# Side-chain swaps in a minibinder against a short-chain dehydrogenase reductase

The target is the short-chain dehydrogenase reductase Sdr from *Companilactobacillus*.

Target sequence: MAGISTMDYLIESKTADFDKTVSVNTRGTYLVSKYIVSLMVAAKRPGKVILIASQAGKNGYRAMSAYVASKHAVLGLTKTLAIEVAKYQINVNTVCPGIIETSMKHRERKDGAKIRGLSPDDIEKEDNSQVPLGRTGTPRDVANVVLFLASPLSDYMTGQGINVTGGMTMN

Starting binder: SGMMDLNELIELLEADPGVKVVKTIVPDALDPDIANVVLKVTKTDKDGNTSVAYVIKEVDLRDDQ

Predicted complex (target, then binder):
């Protein structure tokens, strides 16, 4: 059995951890999106809704089955909601970040290093080598895309999962 | 994952001219340590036109303070 309860191969994972992850990432996003869009429609207020998912919404990763499943579901919600509210001039898009230098990412490297018998620095070097642009992304890289999606420059974009991945994910 | 720190995202968005961000925390009904955050992003351009976007991001309150 794996010694890390938050990152487990699927057959070793706990159902309670799966349920919690889906509740947070998928059900939580569903409920808040429902509330916000309901208010926008009732007020006849056009605008933009931007969800934050991950490239995990488009790929699989070892020991991350619940997270991967939950993020794929967010992209499904994006598509359906976008179609339903387009007539109200509401765009719905999702940002799919890749490897971004955040406090969560640094914690993931430590946990992943334990599972694989590597140092966190070894994982960081692997991360950089996986990115076609040769470096992991920054919060600025993500914020720039959020600003674009929040602006009229994206008026013809709806239902999309927009990769901010340095080329790691292209679908 | 590739999730950004919430406070850093807000600072980066507000650095863009004419942008204001209002944060609302929506606690998860089943887990008090988890929330979804709604960022209402309002941008006013040079001509005085405004646009509104809502950014929805899940957070673990134990990690993001």
């Amino acid at each position: 059995m794996a010694g890390i309860s938050t990152m487990d191969y699927l057959i070793e994972s706990k159902t309670a951890d799966f349920d919690k992850t889906v509740s947070v990432n998928t059900r939580g996003t569903y409920l808040v999106s429902k509330y916000i869009v309901s208010l926008m429609v009732a007020a006849k207020r056009p605008g933009k809704v931007i969800l934050i998912a991950s490239q995990a919404g488009k790929n699989g990763y070892r020991a991350m089955s619940a997270y991967v499943a939950s993020k794929h579901a967010v992209l499904g919600l994006t598509k359906t909601l976008a179609i339903e509210v387009a007539k109200y001039q509401i765009n719905v898009n999702t940002v799919c970040p890749g490897i971004i230098e955040t406090s969560m990412k640094h914690r993931e490297r430590k946990d992943g290093a334990k599972i694989r018998g590597l140092s966190p620095d070894d994982i960081e070097k692997e991360d950089n080598s996986q990115v076609p642009l040769g470096r992991t992304g920054t919060p600025r890289d993500v914020a720039n895309v959020v600003l674009f999606l929040a602006s009229p420059l994206s008026d013809y974009m709806t239902g999309q999962g927009i990769n901010v991945t340095g080329g790691m994910t292209m679908n | 994952s590739g999730m950004m720190d919430l406070n850093e995202l807000i600072e980066l968005l507000e650095a863009d001219p004419g942008v204001k961000v209002v944060k609302t925390i929506v606690p998860d009904a089943l887990d008090p340590d988890i929330a979804n955050v709604v960022l209402k992003v309002t941008k006013t351009d040079k001509d005085g036109n405004t646009s509104v976007a809502y950014v929805i991001k899940e957070v673990d309150l134990r990690d993001d303070q």

Every structure and binding outcome here comes from prediction, and none has been measured.

## Round 1: Leu9→Ile

Leu9, in the binder's helix, rests against target Ala143. Swapping it for isoleucine is computed to be neutral, so the starting design remains the parent, the sequence on which the next swap is made.

Ile9 meets target Pro139 and Val142 instead, apparently trading one nonpolar fit for an equivalent one.

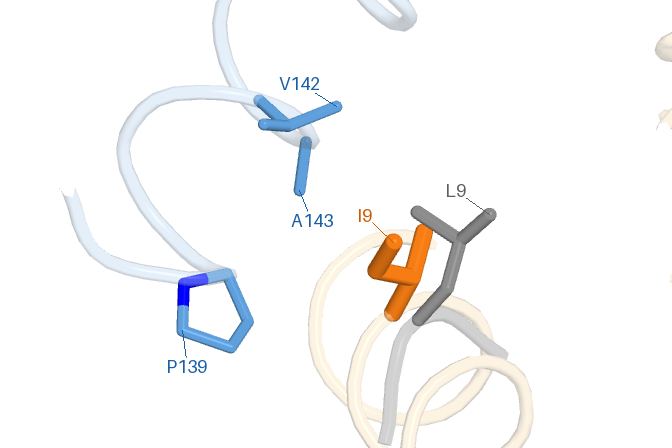
Leu9→Ile, with the old side chain gray, the new one orange, and target Pro139, Val142 and Ala143 blue. Here and below, any dashes link polar atoms that lie close in one sampled model; the discussion ignores those that don't recur across predictions.

## Round 2: Lys57→Ala

Lys57, on the binder's third strand, lies against target Ile52. The swap is computed to be favorable, and Ala57 joins the parent.

Alanine still touches Ile52, while binder Asp28 gains hydrogen bonds to target Ser23 and the Val24 backbone. Removing a long, charged side chain from a nonpolar neighbor may let the binder settle more closely.

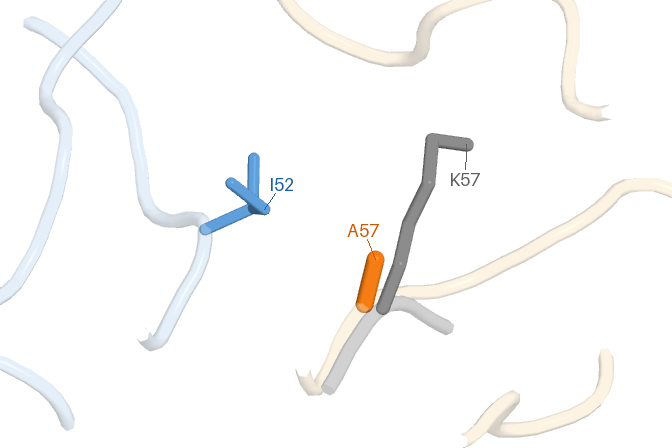
Lys57→Ala beside target Ile52.

## Round 3: Ala29→Pro

Ala29 sits in a binder loop without lasting target contact. Proline makes no appreciable computed difference and is not kept.

Its ring only grazes target Ser23 and Arg27, probably too lightly to matter.

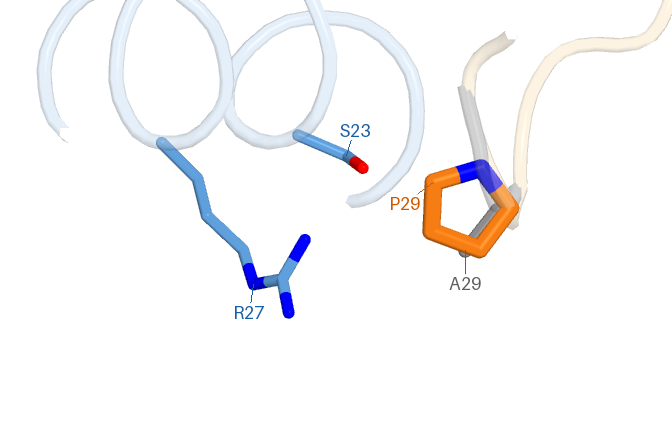
Ala29→Pro with target Ser23 and Arg27.

## Round 4: Glu8→Asp, Leu12→Tyr, Asn36→Gln, Val52→Lys

In the binder's helix, Glu8 touches target Pro139, and Leu12 covers Pro139, Arg140 and Ala143. On its strands, Asn36 and Val52 hydrogen-bond to the target backbone at Val24 and Lys48, respectively. Together the swaps are computed to be strongly unfavorable, and the parent stands.

Those bonds survive, but Tyr12 loses Ala143, Lys52 brings positive charge near target Arg45, and binder Asp28 loses its hydrogen bonds. Repulsion or added bulk could be responsible, though no single swap can be blamed.

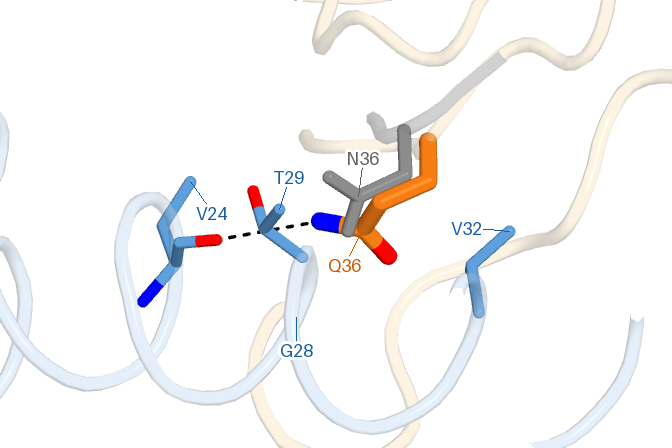
Asn36→Gln with target Val24, Gly28, Thr29 and Val32.

## Round 5: Ile34→Thr

Ile34, on the binder's second strand, leans on target Val24. The computed effect is neutral, leaving the parent unchanged.

Threonine keeps that contact, suggesting that a smaller branched side chain is enough.

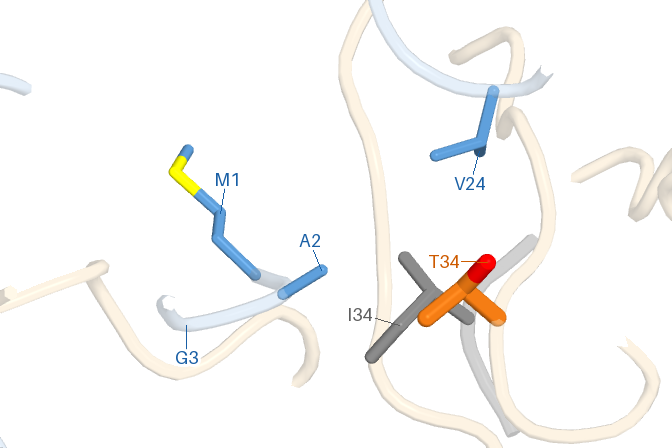
Ile34→Thr with target Met1, Ala2, Gly3 and Val24.

## Round 6: Asn36→Asp

Binder Asn36 sits against target Gly28 and hydrogen-bonds to the Val24 backbone. This swap is computed to be highly unfavorable and is dropped.

Asp36 touches target Gly28 and Val32 but loses the bond, and binder Asp28 lets go of target Ser23. Asparagine can donate a hydrogen bond to a backbone carbonyl, whereas aspartate cannot and probably leaves its charge poorly satisfied.

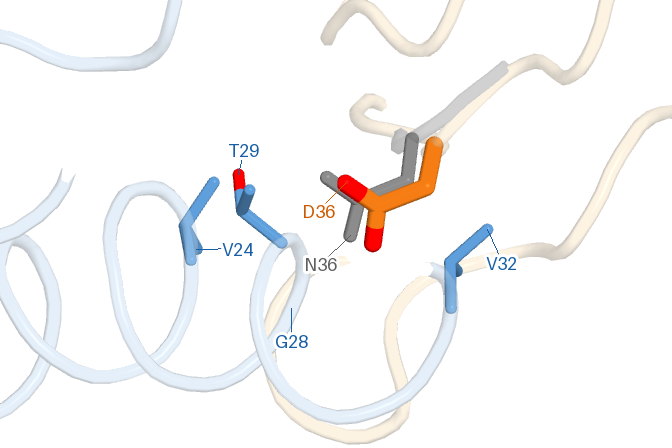
Asn36→Asp with target Val24, Gly28, Thr29 and Val32.

## Round 7: Leu13→Met, Asp16→Leu, Ala29→Pro, Thr50→Glu

Leu13, in the binder's helix, spans target Ala143, Val146 and Leu147, and loop residue Asp16 also meets Leu147. Binder Ala29 and Thr50 have no stable partners on the target. The set is computed to be strongly unfavorable and is discarded.

Met13 and Leu16 reach only Leu147, Pro29 brushes target Arg27, and Glu50 stays unengaged. Binder Asp28 again loses its hydrogen bonds. Reduced packing at position 13 is a plausible cause, but it is not tested alone.

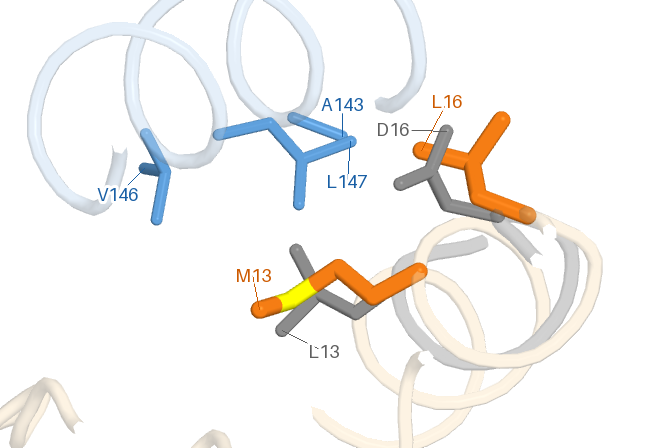
Leu13→Met and Asp16→Leu with target Ala143, Val146 and Leu147.

## Round 8: Glu58→Lys

Glu58, on the binder's third strand, touches target Asn25 and forms a salt bridge with Lys71. Reversing its charge is computed to be unfavorable, so glutamate stays.

Lys58 contacts target Ala2 and Asn25 and hydrogen-bonds to the Val24 backbone. These contacts seemingly fail to offset the lost bridge and the parting of binder Asp28 from target Ser23.

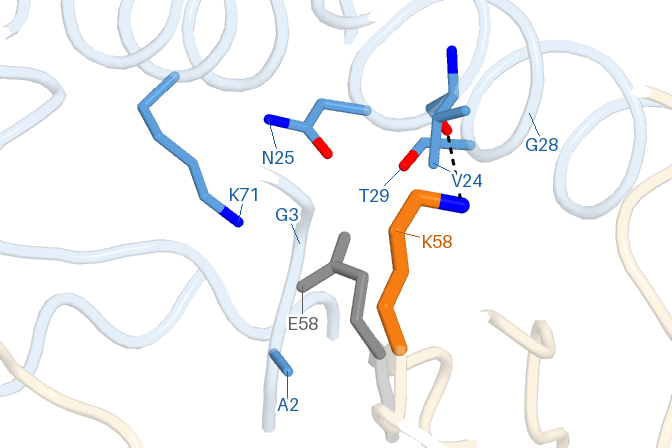
Glu58→Lys with target residues including Ala2, Val24, Asn25 and Lys71.

## Round 9: Glu8→Leu

Binder Glu8 rests on target Pro139. Leucine here is computed to be unfavorable and is not carried forward.

Leu8 meets target Arg140, the binder shifts, and its Leu12 loses target Pro139, Arg140 and Ala143. A greasy side chain at this position may draw the helix into a poorer arrangement.

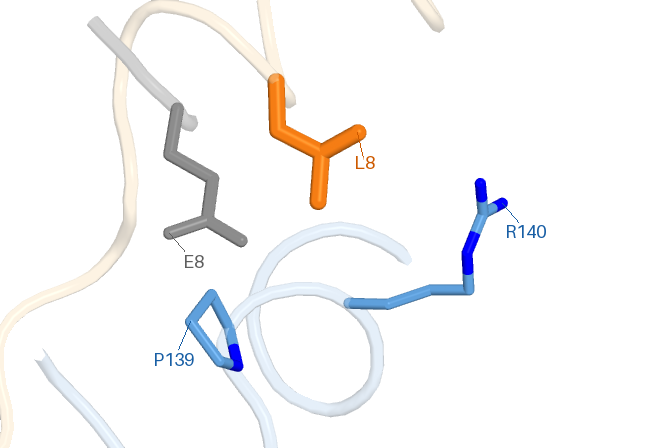
Glu8→Leu with target Pro139 and Arg140.

## Round 10: Asp28→Met, Ile56→Leu, Ala57→Leu, Glu58→Leu

Binder Asp28 bonds from its loop to target Ser23 and Val24. Along the third strand, Ile56 nestles against target Val32, Ser33 and Leu51, Ala57 meets Ile52, and Glu58 pairs with Lys71. The computed result is unfavorable, and the parent is retained.

Leu56 preserves the strand pairing and adds target Val49, while Leu57 still touches Ile52. However, Met28 finds no lasting partner and Leu58 cannot form the salt bridge. Lost polar contacts may outweigh the added packing, although the swaps' effects cannot be separated.

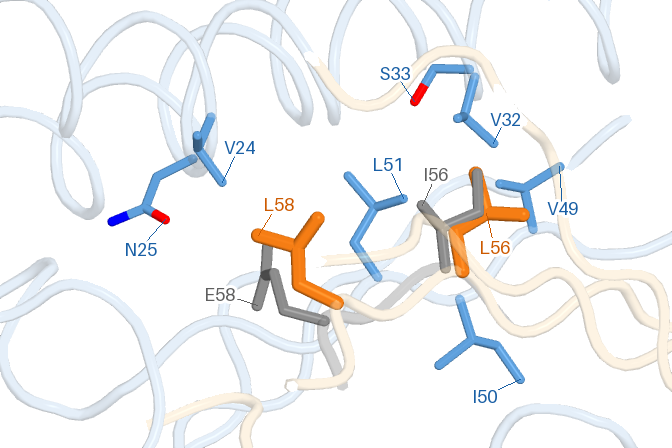
Ile56→Leu and Glu58→Leu with target residues including Asn25, Val32, Ser33, Val49 and Leu51.

## Round 11: Met4→Ile

Met4, early in the binder's helix, touches target Val142. The swap is computed to be neutral, and methionine remains.

Ile4 keeps Val142 and adds target Pro97, so either nonpolar side chain appears adequate.

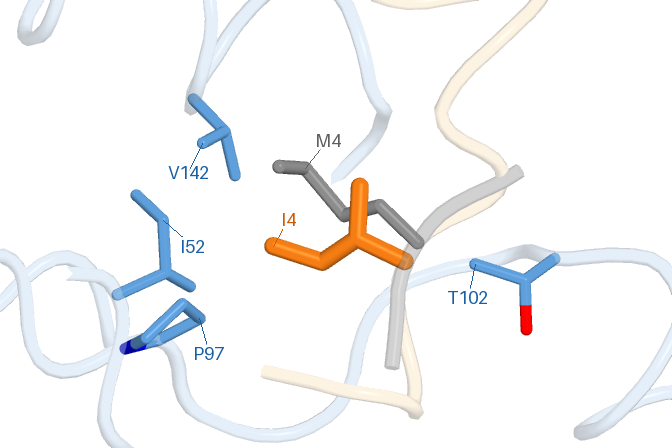
Met4→Ile with target Ile52, Pro97, Thr102 and Val142.

## Round 12: Glu58→Phe

An aromatic ring replaces binder Glu58, the partner of target Asn25 and Lys71. It is computed to be very unfavorable, and the parent carries on.

Phe58 presses against target Asn25, Gly28 and Thr29. The salt bridge disappears, the binder moves, and its Val26 and Asp28 lose target Val32 and Ser23, respectively. The ring is probably too bulky for the parent's fit.

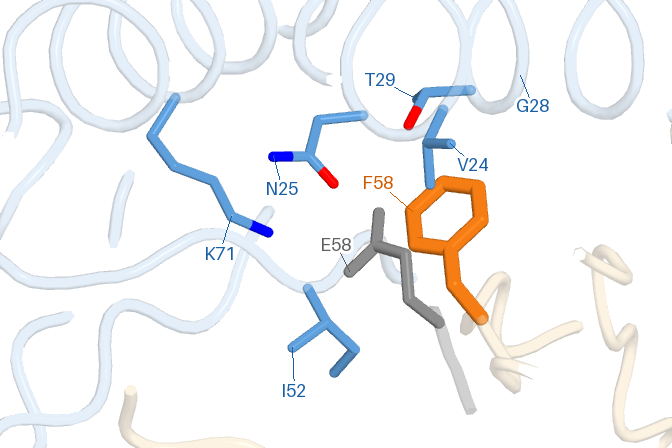
Glu58→Phe with target residues including Asn25, Gly28, Thr29 and Lys71.

## Round 13: Asp5→Ile, Asp16→Leu, Ile34→Thr, Glu58→Pro

Asp5, in the binder's helix, only skims target Thr102 and Ser103. Binder Asp16 touches target Leu147, Ile34 touches Val24, and Glu58 engages Asn25 and Lys71. This combination is computed to be favorable and becomes the parent.

Ile5 now sits on target Pro139 and Val142, Leu16 grazes Leu147, Thr34 keeps Val24, and Pro58 fits against Val24 and Asn25. The binder repositions, and its Glu8 gains a salt bridge with target Arg140. Nonpolar packing at 5 and a compact residue at 58 may both help, but neither is isolated. The Lys71 bridge is evidently dispensable in this setting.

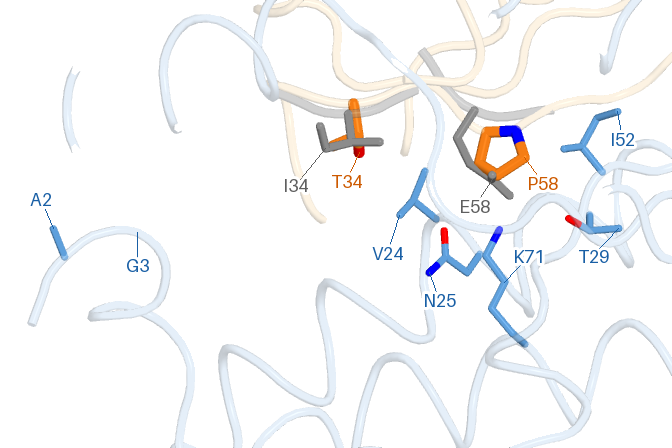
Glu58→Pro and Ile34→Thr with target residues including Val24, Asn25 and Lys71.

## Round 14: Asp60→Glu

Asp60, on the binder's third strand, makes no persistent target contact. Lengthening it is computed to be neutral, so the parent keeps aspartate.

Glu60 forms a salt bridge with target Arg107, perhaps gaining little because water competes for both charges.

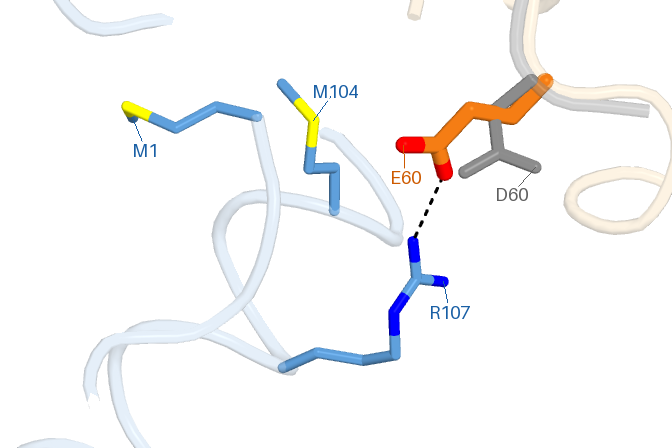
Asp60→Glu with target Met1, Met104 and Arg107.

## Round 15: Ile5→Leu, Leu16→Val, Leu30→Phe, Val52→Pro

Binder Ile5 covers target Pro139 and Val142, Leu16 brushes Leu147, and loop residue Leu30 lies on Asp19 and Ser23. Binder Val52 touches target Arg45 and pairs with the Lys48 backbone. The swaps are jointly computed to be unfavorable, and none is kept.

Leu5 adds target Ile52, Val16 disengages, and Phe30 turns to target Arg27. Pro52 retains valine's contacts, including the backbone bond. Binder Leu9 and Leu12 lose target Leu147 and Arg140, respectively, but the contacts single out no clear cause.

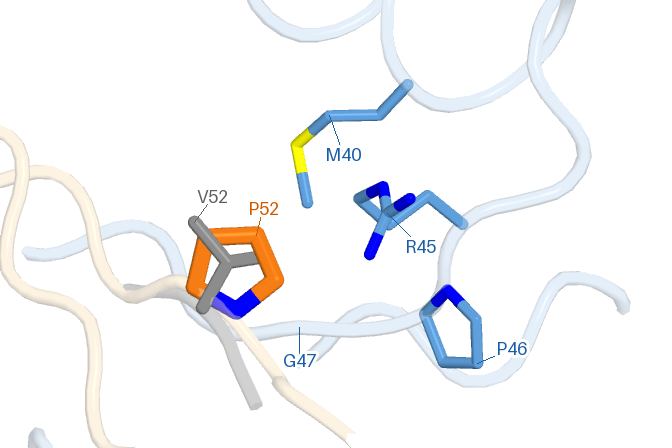
Val52→Pro with target Met40, Arg45, Pro46 and Gly47.

## Round 16: Glu8→Thr

Binder Glu8 now touches target Pro139 and forms a salt bridge with Arg140. Threonine is computed to be neutral, and the parent is left as it is.

Thr8 contacts target Pro139, Arg140 and Ala143, which may compensate for losing the Arg140 bridges from both Glu8 and binder Glu11.

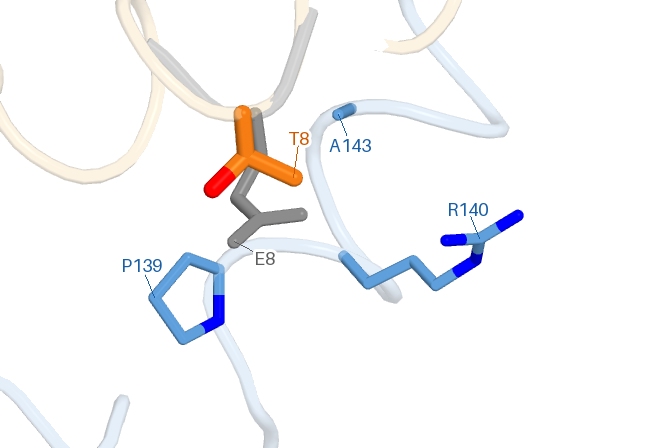
Glu8→Thr with target Pro139, Arg140 and Ala143.

## The resulting design

The best design is the parent from round 13, carrying Asp5→Ile, Asp16→Leu, Ile34→Thr, Lys57→Ala and Glu58→Pro. It is computed to be far more favorable than the start, and its interface is predicted with confidence.

Final binder: SGMMILNELIELLEALPGVKVVKTIVPDALDPDTANVVLKVTKTDKDGNTSVAYVIAPVDLRDDQ

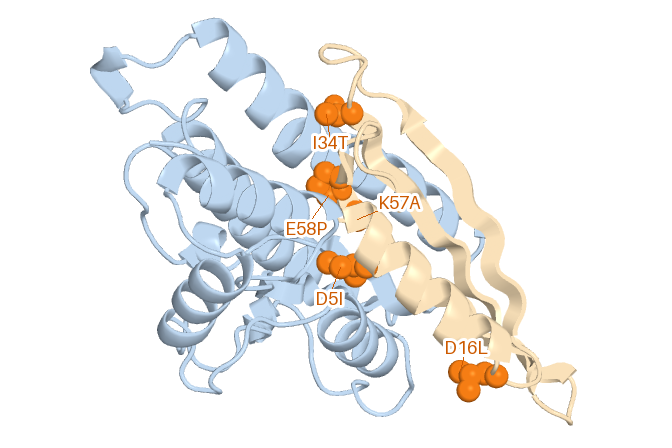
The final complex, with the target pale blue, the binder pale orange and the side chains that differ from the start as orange spheres.

## What this target wants from a binder

The predictions favor a binder strand that pairs, through positions 52, 54 and 56, with the target backbone at Lys48, Ile50 and Ile52. Binder Tyr54 and Ile56 add hydrophobic cover over target Val32, Ile36 and Met40. Alanine is preferred to lysine at 57. Position 58 accepts glutamate or, alongside other swaps, compact proline, while lysine and especially phenylalanine are disfavored.

On the binder's helix, the favored pattern places aliphatic residues at 4, 5, 9, 12 and 13 against the target stretch from Pro139 to Leu147. Position 8 appears better left polar, as glutamate or threonine.

Finally, the predictions favor keeping binder Asp28 and Asn36 for their hydrogen bonds around target Ser23 and Val24. They argue against aspartate at 36, and for caution with any swap that pulls Asp28 from Ser23, a loss that accompanies most of the unfavorable rounds.